The target was endoribonuclease YbeY from Alphaproteobacteria.

Target sequence: MIDLFFDDISKFKKTEVTKLIRTSIDVGIEEMQFKKKYYLSIFVTNDINMKKINFKYRKKNKTTNVLSFPQNEIRPVGKSSLTILGDIVISLEKIYEESLDQGKQFYNHLSHMIIHSLLHLLGYNHDTKKNFEIMKKKEITILSKMSISSPYK

Starting minibinder sequence: MRPLRLSPNFTPEEWGDQILIHLRPARFMEGAPELKASIIREAREQFEKHRAAGKLSPEKARLIERSIELLAQ

Folding the sequences together gives this model.
Amino acid sequence: MIDLFFDDISKFKKTEVTKLIRTSIDVGIEEMQFKKKYYLSIFVTNDINMKKINFKYRKKNKTTNVLSFPQNEIRPVGKSSLTILGDIVISLEKIYEESLDQGKQFYNHLSHMIIHSLLHLLGYNHDTKKNFEIMKKKEITILSKMSISSPYK
Amino acid sequence: MRPLRLSPNFTPEEWGDQILIHLRPARFMEGAPELKASIIREAREQFEKHRAAGKLSPEKARLIERSIELLAQ
Repeated sequence: MIDLFFDDISKFKKTEVTKLIRTSIDVGIEEMQFKKKYYLSIFVTNDINMKKINFKYRKKNKTTNVLSFPQNEIRPVGKSSLTILGDIVISLEKIYEESLDQGKQFYNHLSHMIIHSLLHLLGYNHDTKKNFEIMKKKEITILSKMSISSPYK
Repeated sequence: MRPLRLSPNFTPEEWGDQILIHLRPARFMEGAPELKASIIREAREQFEKHRAAGKLSPEKARLIERSIELLAQ
């Protein structure tokens, strides 16, 4: 189950963003063969609120594209039949700015950031060169199933 | 805002999970303190009601109390 929460997202189309987020998560969950019942929350916001969130939880007084909060990072998980993956916080403004700076289509870059965050919640990281290559390969595979070319190189 | 939904047929584990899920968005509402407070108030009300009725596991009750405490910071 995916809960979406929206802050003021100004000029961005809520319906299109919602569809893209749900599709990206569904394709990612299927490709990673995650079979358990799960809950995931996604908070879609702007740069002003993202900066506050990033400062509160990461002590960085600046906006960012995405933040991932695994269940165990913020609070302990007790016994449950439902797996709580955690939360993803997204700044559409920052992702849009990055897509322009990098010459990428906005929705392709957004899908990549969603998939990247999902993989973090599933226990992947890029703290080593080996882990980076594993995570990168998974991202490319998931994106290709959405007809999105590799965002690398 | 999505209202807190609790079924009379939920297990103590499921009731705890729903209250914890309801509290999750409050963590990101730094720009909306009245909305944040409303979420916490609804969760606390349902928590106290269902704990008093014996409908929450002790583990979930501890997690809910800790979650509310952290949100108050």

Every structure and binding outcome described here was computed rather than measured.

## Arg24Asp + Glu59Tyr

In the starting binder, the first baseline, Arg24 on helix 1 formed a salt bridge with target Asp87, hydrogen-bonded to Gln71 and lay against Tyr39 and Gly86. Binder Glu59, on helix 3, had no stable target contact.

Compared with the baseline, Arg24Asp + Glu59Tyr produced much looser predicted binding. The binder could not be placed reliably. An acid facing target Asp87 was the likely cause, although the edits were not separated.

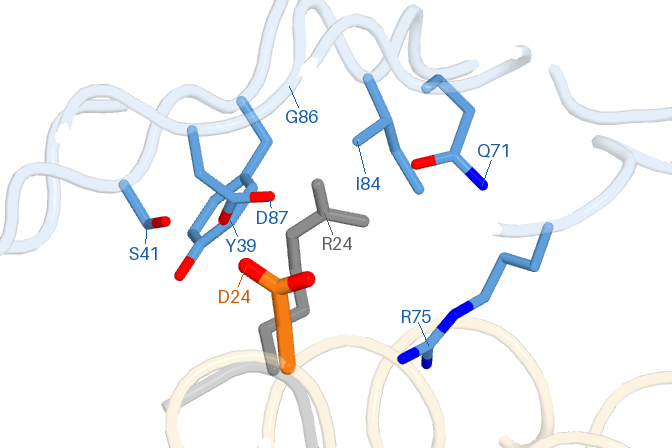
Arg24Asp laid onto the baseline pose, with the old side chain gray, the new one orange and target residues, including Tyr39, Gln71 and Asp87, blue. Each close-up shows one of several predicted models, with close polar atoms joined by dashes; the text follows the consensus of the predictions, so the two can differ.

## Arg24Glu

This variant replaced the same arginine, the partner of target Asp87 and Gln71, with a longer acid. It was predicted to bind less tightly than the baseline. Glu24 only grazed target Ile74, and the binder shifted. Reversing the charge probably turned attraction to Asp87 into repulsion.

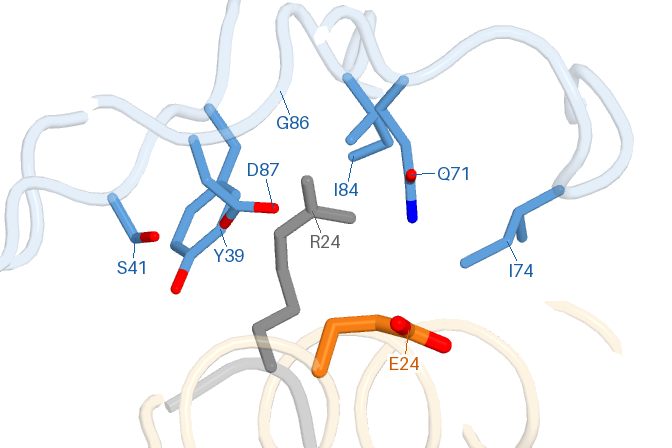
Arg24Glu with target Tyr39, Gln71, Ile74 and Asp87.

## Phe28Ile + Lys36Trp

Binder Phe28, on helix 1, sat among target Phe43, Ile53, Tyr57, Phe69, Asp87 and Val89. Binder Lys36, on helix 2, lay near the like-charged target Lys56.

Phe28Ile + Lys36Trp was expected to leave binding about as it was, and was not kept. Ile28 retained only target Phe43, Phe69 and Val89, while Trp36 brushed target Glu73. In the shifted pose, binder Asp17 gained a salt bridge to target Arg75, so gains may have offset losses.

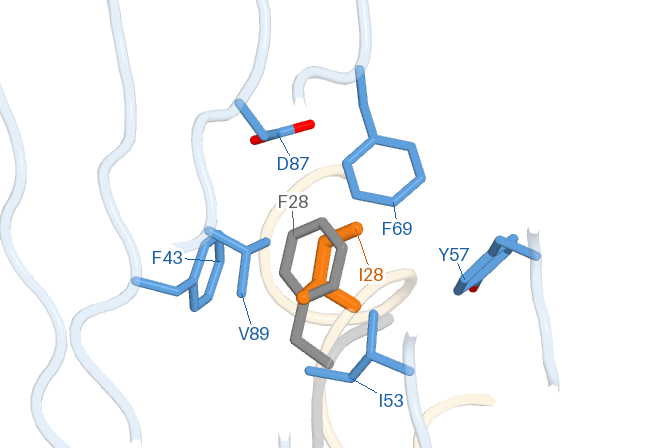
Phe28Ile with target Phe43, Ile53, Tyr57, Phe69 and Val89.

## Asn9Ser + Ile21Val

Asn9, in a binder loop, had no lasting target contact, while Ile21 on helix 1 rested against target Tyr39.

Asn9Ser + Ile21Val gave tighter predicted binding and became the baseline. Ser9 stayed out of the interface. Val21 touched target Tyr39 and Ile84 and made a backbone hydrogen bond to Tyr39. The binder also moved, bringing its Asp17, His22 and Pro25 against target Ser80, Phe5 and Ser41, respectively. Better seating of helix 1 may explain the gain, but neither edit could be credited alone.

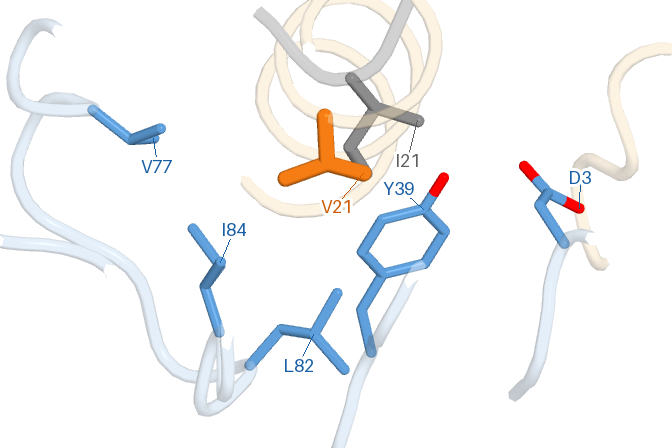
Ile21Val with target Tyr39, Val77, Leu82 and Ile84.

## Arg2Tyr + Gly31Thr

Both edits fell in binder loops, where Arg2 formed a salt bridge with target Asp3 and Gly31 a backbone hydrogen bond with target Asn49.

The variant was predicted to bind about as well as the baseline, which stayed in place. Tyr2 skimmed target Met1 and Asp3, and Thr31 had no stable partner. The two lost interactions apparently contributed little.

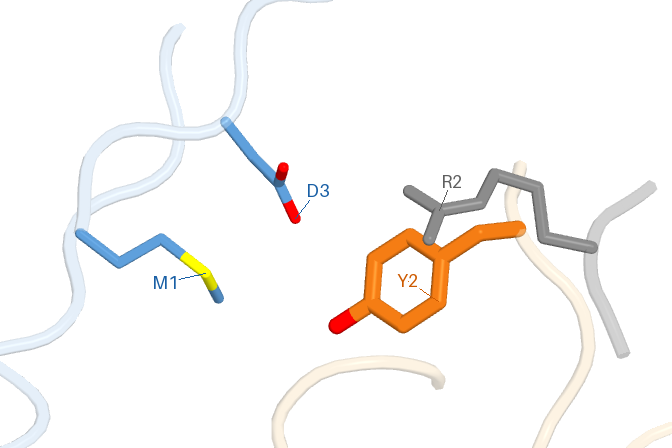
Arg2Tyr near target Met1 and Asp3, with the old binder laid onto the new pose.

## Asp17Arg + Ala32Leu

Binder Asp17, on helix 1, hydrogen-bonded to target Ser80. Ala32, on binder helix 2, lightly touched target Asp7, Phe43 and Asn49.

Asp17Arg + Ala32Leu was expected to weaken binding greatly, and no dependable pose emerged. Arginine may have suited poorly a target loop carrying Arg75 and Lys79, or leucine may have lacked room.

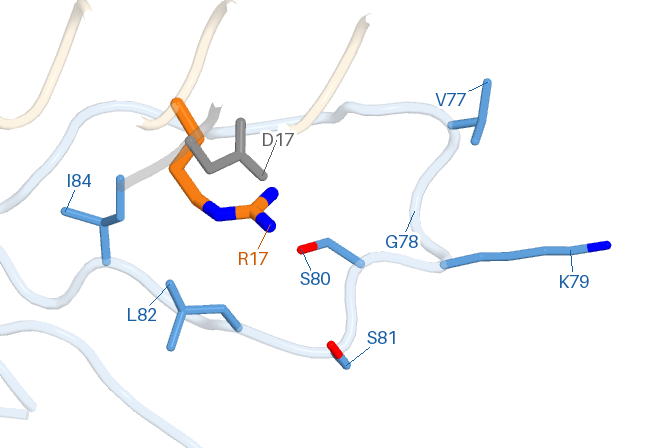
Asp17Arg with target Lys79, Ser80, Ser81 and Leu82.

## Glu13Ala

Glu13, on binder helix 1, made only glancing contact with target Lys79, Ser80 and Ser81. Against the baseline, Glu13Ala produced looser computed binding. Ala13 held no target contact, and binder Val21 lost its backbone hydrogen bond to target Tyr39. The glutamate may have helped position the helix through attraction to the basic target loop.

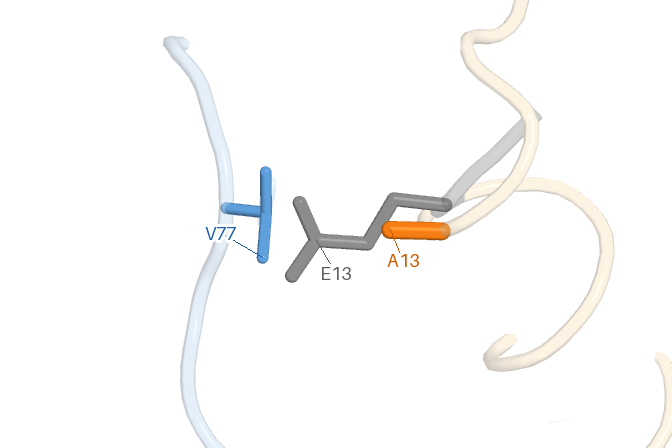
Glu13Ala near target Val77, with the old binder laid onto the new pose.

## Arg2Gln + Leu35Phe

Binder Arg2 paired with target Asp3, and Leu35 on helix 2 lay against target Phe5 and Phe43.

The Arg2Gln + Leu35Phe variant was predicted to bind less tightly than the baseline. Neither new residue kept hold of the target, and the pose changed. Since losing Arg2 had been tolerated earlier, the lost leucine packing was the likelier cause.

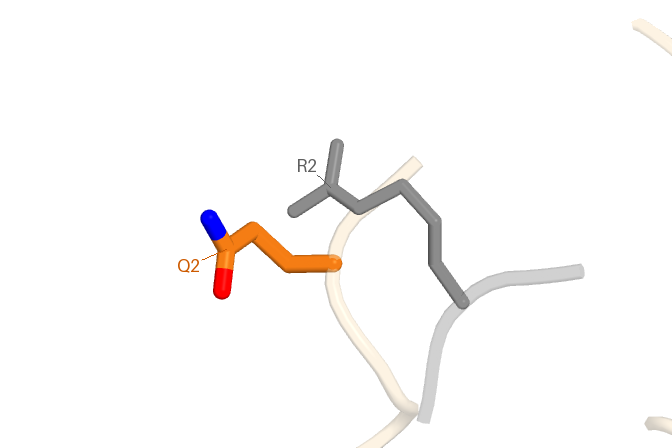
Arg2Gln with the old binder laid onto the new pose and no target residue near enough to draw.

## Leu35Asn

Here the binder leucine touching target Phe5 and Phe43 became a polar residue of similar size. Leu35Asn was expected to weaken binding. Asn35 engaged neither ring, and the binder shifted, losing the hydrogen bond from its Asp17 to target Ser80. An amide was probably a poor match for this aromatic surface.

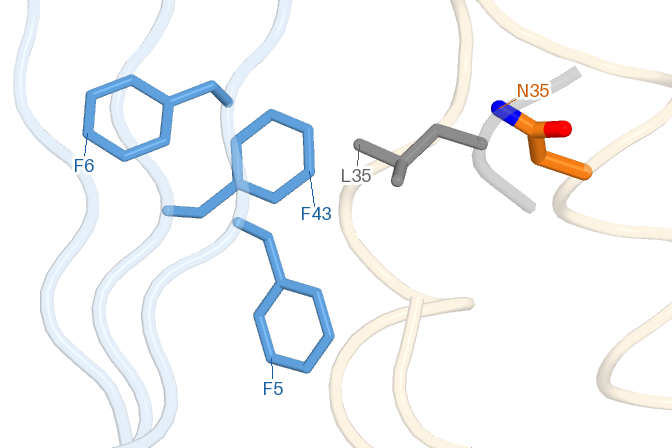
Leu35Asn with target Phe5, Phe6 and Phe43.

## Leu35Ile

This edit kept the binder side chain facing target Phe5 and Phe43 hydrophobic but moved its branch point. Leu35Ile gave looser predicted binding than the baseline. Ile35 made no stable contact, and binder His22 left target Phe5. With aromatic, polar and isomeric replacements all faring worse, leucine's particular shape seemed to matter.

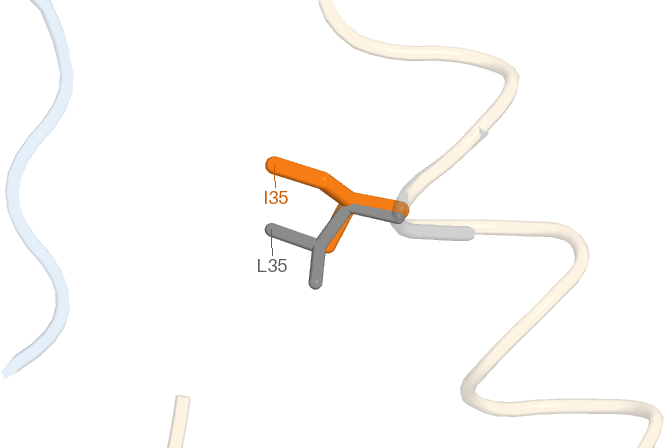
Leu35Ile with the old binder laid onto the new pose and no target residue within drawing range.

## Glu14Asp + Ile39Thr

Binder Glu14, on helix 1, formed a salt bridge with target Lys37 and a hydrogen bond with Ser81. Ile39, on binder helix 2, touched target Phe5.

The variant was predicted to bind less tightly than the baseline. In an altered pose, Asp14 only brushed target Ser80 and Ser81, and Thr39 lost contact. Both replacements may have been too short, though their separate effects were unknown.

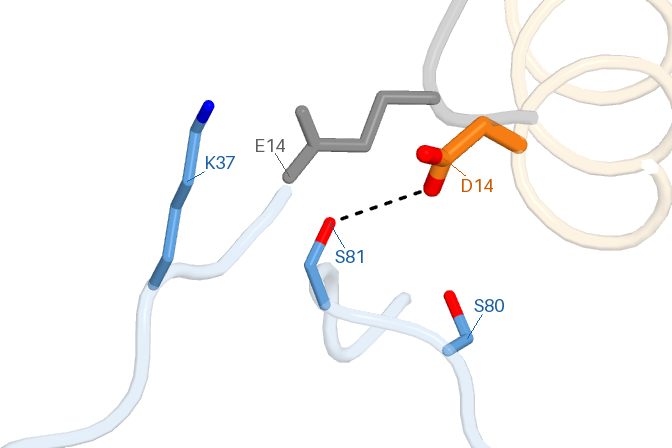
Glu14Asp with target Lys37, Ser80 and Ser81.

## Ser67Thr + Leu70Tyr

On binder helix 3, Ser67 grazed target Arg75 and Leu70 had no regular partner. Ser67Thr + Leu70Tyr was expected to leave binding essentially unchanged, and was not carried forward. Neither new side chain settled against the target, which fitted the neutral result.

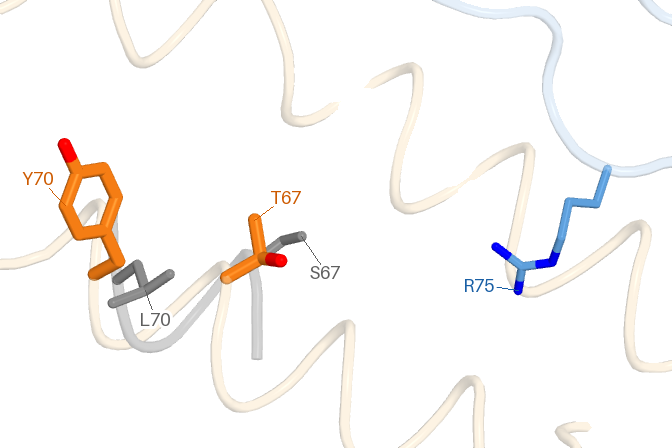
Ser67Thr + Leu70Tyr with target Arg75.

## Val21Ile + Ser67Val

Binder Val21, which touched target Tyr39 and Ile84, reverted to isoleucine, while Ser67, near target Arg75, became nonpolar.

Val21Ile + Ser67Val produced tighter modelled binding and became the baseline. Ile21 kept the valine's contacts, and Val67 settled against target Pro76 and Val77. As the pose adjusted, binder Glu13 reached target Val77 and binder Asp17 formed a salt bridge with target Arg75. New hydrophobic packing on this target loop plausibly helped, but neither edit was tested alone.

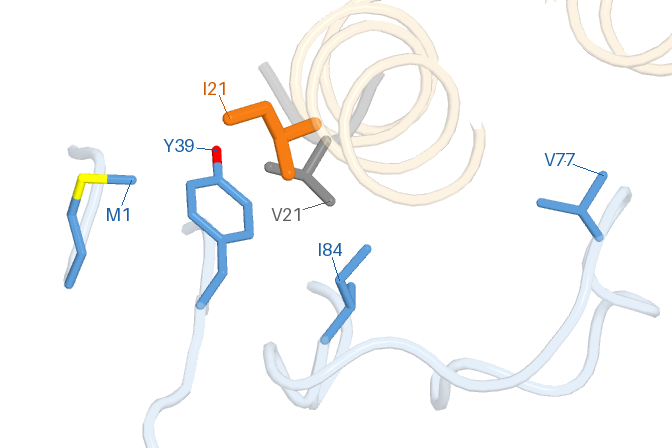
Val21Ile with target Met1, Tyr39, Val77 and Ile84.

## Pro25Arg + Arg27Phe

On binder helix 1, Pro25 rested on target Phe5 and Arg27 formed a salt bridge with target Asp87.

The variant was predicted to bind far less tightly than the baseline. Arg25 kept Phe5 and paired with target Asp3, while Phe27 touched target Ile74 and Arg75 and made a backbone hydrogen bond to Tyr57. However, the binder moved, and the salt bridges from its positions 27 and 17 to target Asp87 and Arg75 disappeared. Those losses probably outweighed the new contacts.

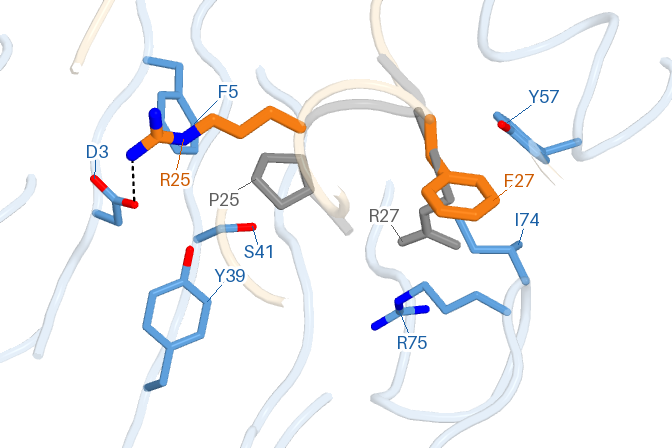
Pro25Arg + Arg27Phe with target Asp3, Phe5, Tyr57, Ile74 and Arg75.

## Ile21Ala + Val67Ile

Binder Ile21 lay against target Tyr39 and Ile84, and binder Val67 against target Pro76 and Val77.

Ile21Ala + Val67Ile was expected to weaken binding sharply. Ile67 kept both partners, whereas Ala21 held on to Tyr39 but lost Ile84. This suggested that alanine left a hydrophobic gap, although a cost from Ile67 could not be excluded.

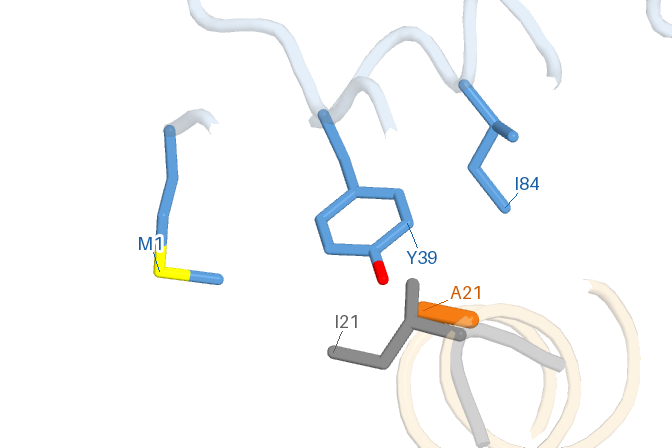
Ile21Ala with target Met1, Tyr39 and Ile84.

## Leu71Tyr

Leu71, near the end of binder helix 3, touched target Pro76. Leu71Tyr gave tighter predicted binding than the baseline and was carried forward. Tyr71 touched the same proline, so the contacts alone did not explain the gain. Aromatic rings often stack well on proline, which may have applied here.

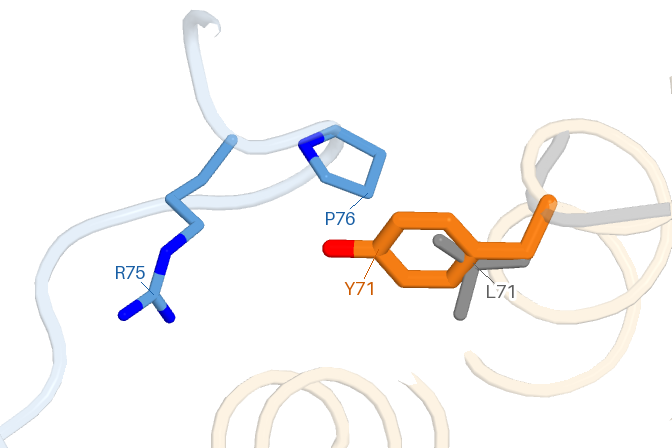
Leu71Tyr with target Arg75 and Pro76.

## Met29Leu

Met29, in the loop after binder helix 1, spanned target Phe5 and Phe43. The Met29Leu variant was predicted to bind less tightly than the baseline. Leu29 reached only Phe43, suggesting that methionine's longer, flexible chain was better at covering both rings.

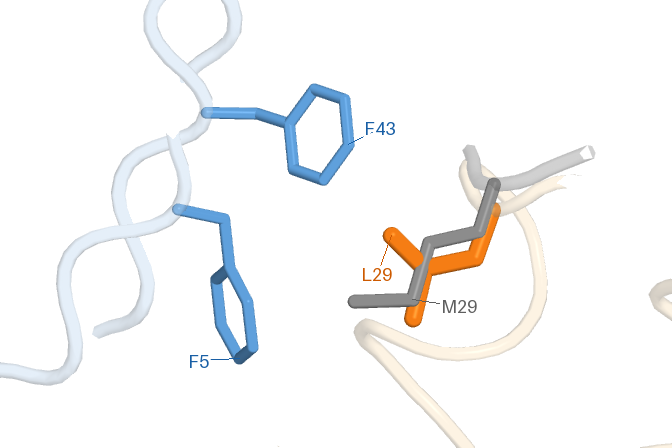
Met29Leu with target Phe5 and Phe43.

## Phe28Tyr

This edit added a hydroxyl to the binder ring lodged among target Phe43, Ile53, Tyr57, Phe69, Asp87 and Val89.

Phe28Tyr was expected to weaken binding greatly. Tyr28 hydrogen-bonded to target Asn72 but left Phe43, Ile53 and Val89, and the displaced binder lost its Asp17 salt bridge to target Arg75. The mostly nonpolar pocket probably could not accommodate a buried hydroxyl.

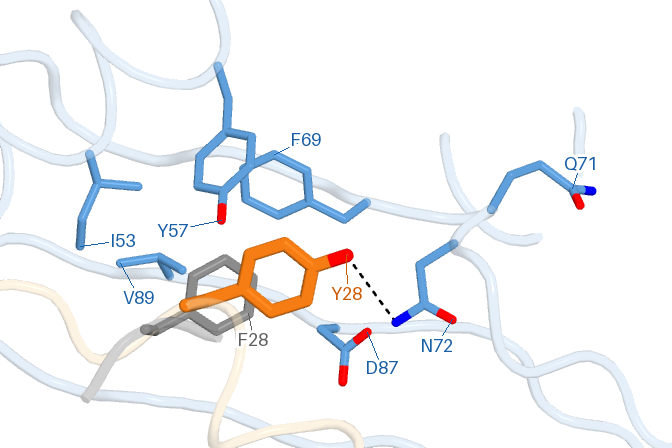
Phe28Tyr with target Tyr57, Phe69, Asn72 and Asp87.

## Phe28Glu + Val67Tyr

Binder Phe28 occupied that same pocket, and Val67 touched target Val77. Compared with the baseline, Phe28Glu + Val67Tyr produced far looser predicted binding, with no reliable placement of the binder. Burying an acid beside target Asp87 was probably costly, and the bulk of Tyr67 may have added to it.

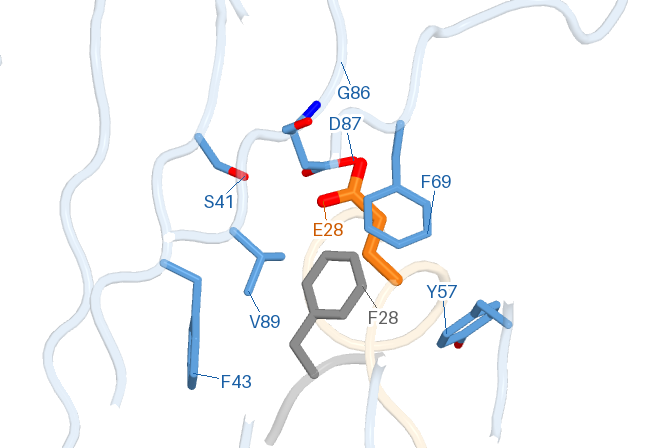
Phe28Glu laid onto the baseline pose, with target Phe43, Tyr57, Phe69 and Asp87.

## The resulting design

The best design was the baseline established by Leu71Tyr. It differed from the start by Asn9Ser + Ser67Val + Leu71Tyr, with position 21 back at isoleucine. Its predicted binding was far better than the start's, and its interface was modelled with confidence.

Final sequence: MRPLRLSPSFTPEEWGDQILIHLRPARFMEGAPELKASIIREAREQFEKHRAAGKLSPEKARLIERVIELYAQ

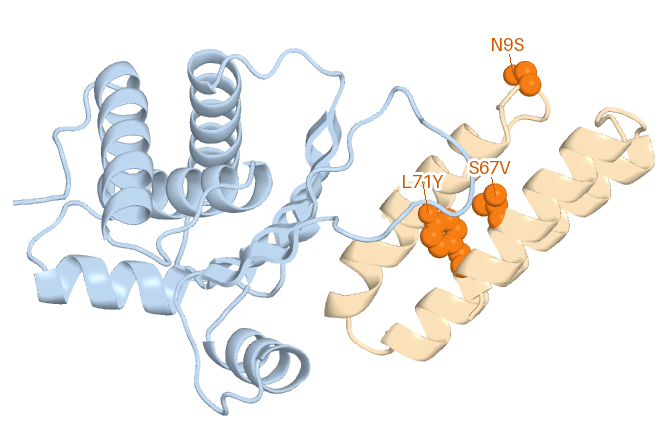
The final complex, with the target pale blue, the binder pale orange and side chains that differ from the start as orange spheres.

## What YbeY wants from a binder

The predictions favored an interface carried by binder helix 1. Arg24 and Arg27 paired with target Asp87, and Phe28 filled the adjoining hydrophobic pocket. Isoleucine or valine at binder position 21 covered target Tyr39 and Ile84, while binder Pro25 and Met29 covered target Phe5, with the methionine also reaching Phe43. Leucine was preferred at binder position 35 when tested, although it was not among the final contacts.

Along the target loop from Arg75 to Leu82, the predictions favored acidic binder residues at 13 and 17, together with valine at 67 and tyrosine at 71 against target Val77 and Pro76.

They disfavored an acid at binder position 24, a polar group at 28, alanine at 13 and leucine at 29. On the less certain evidence of paired edits, they also argued against shrinking position 21 to alanine, shortening 14 and 39, reversing the charge at 17 or giving up Arg27.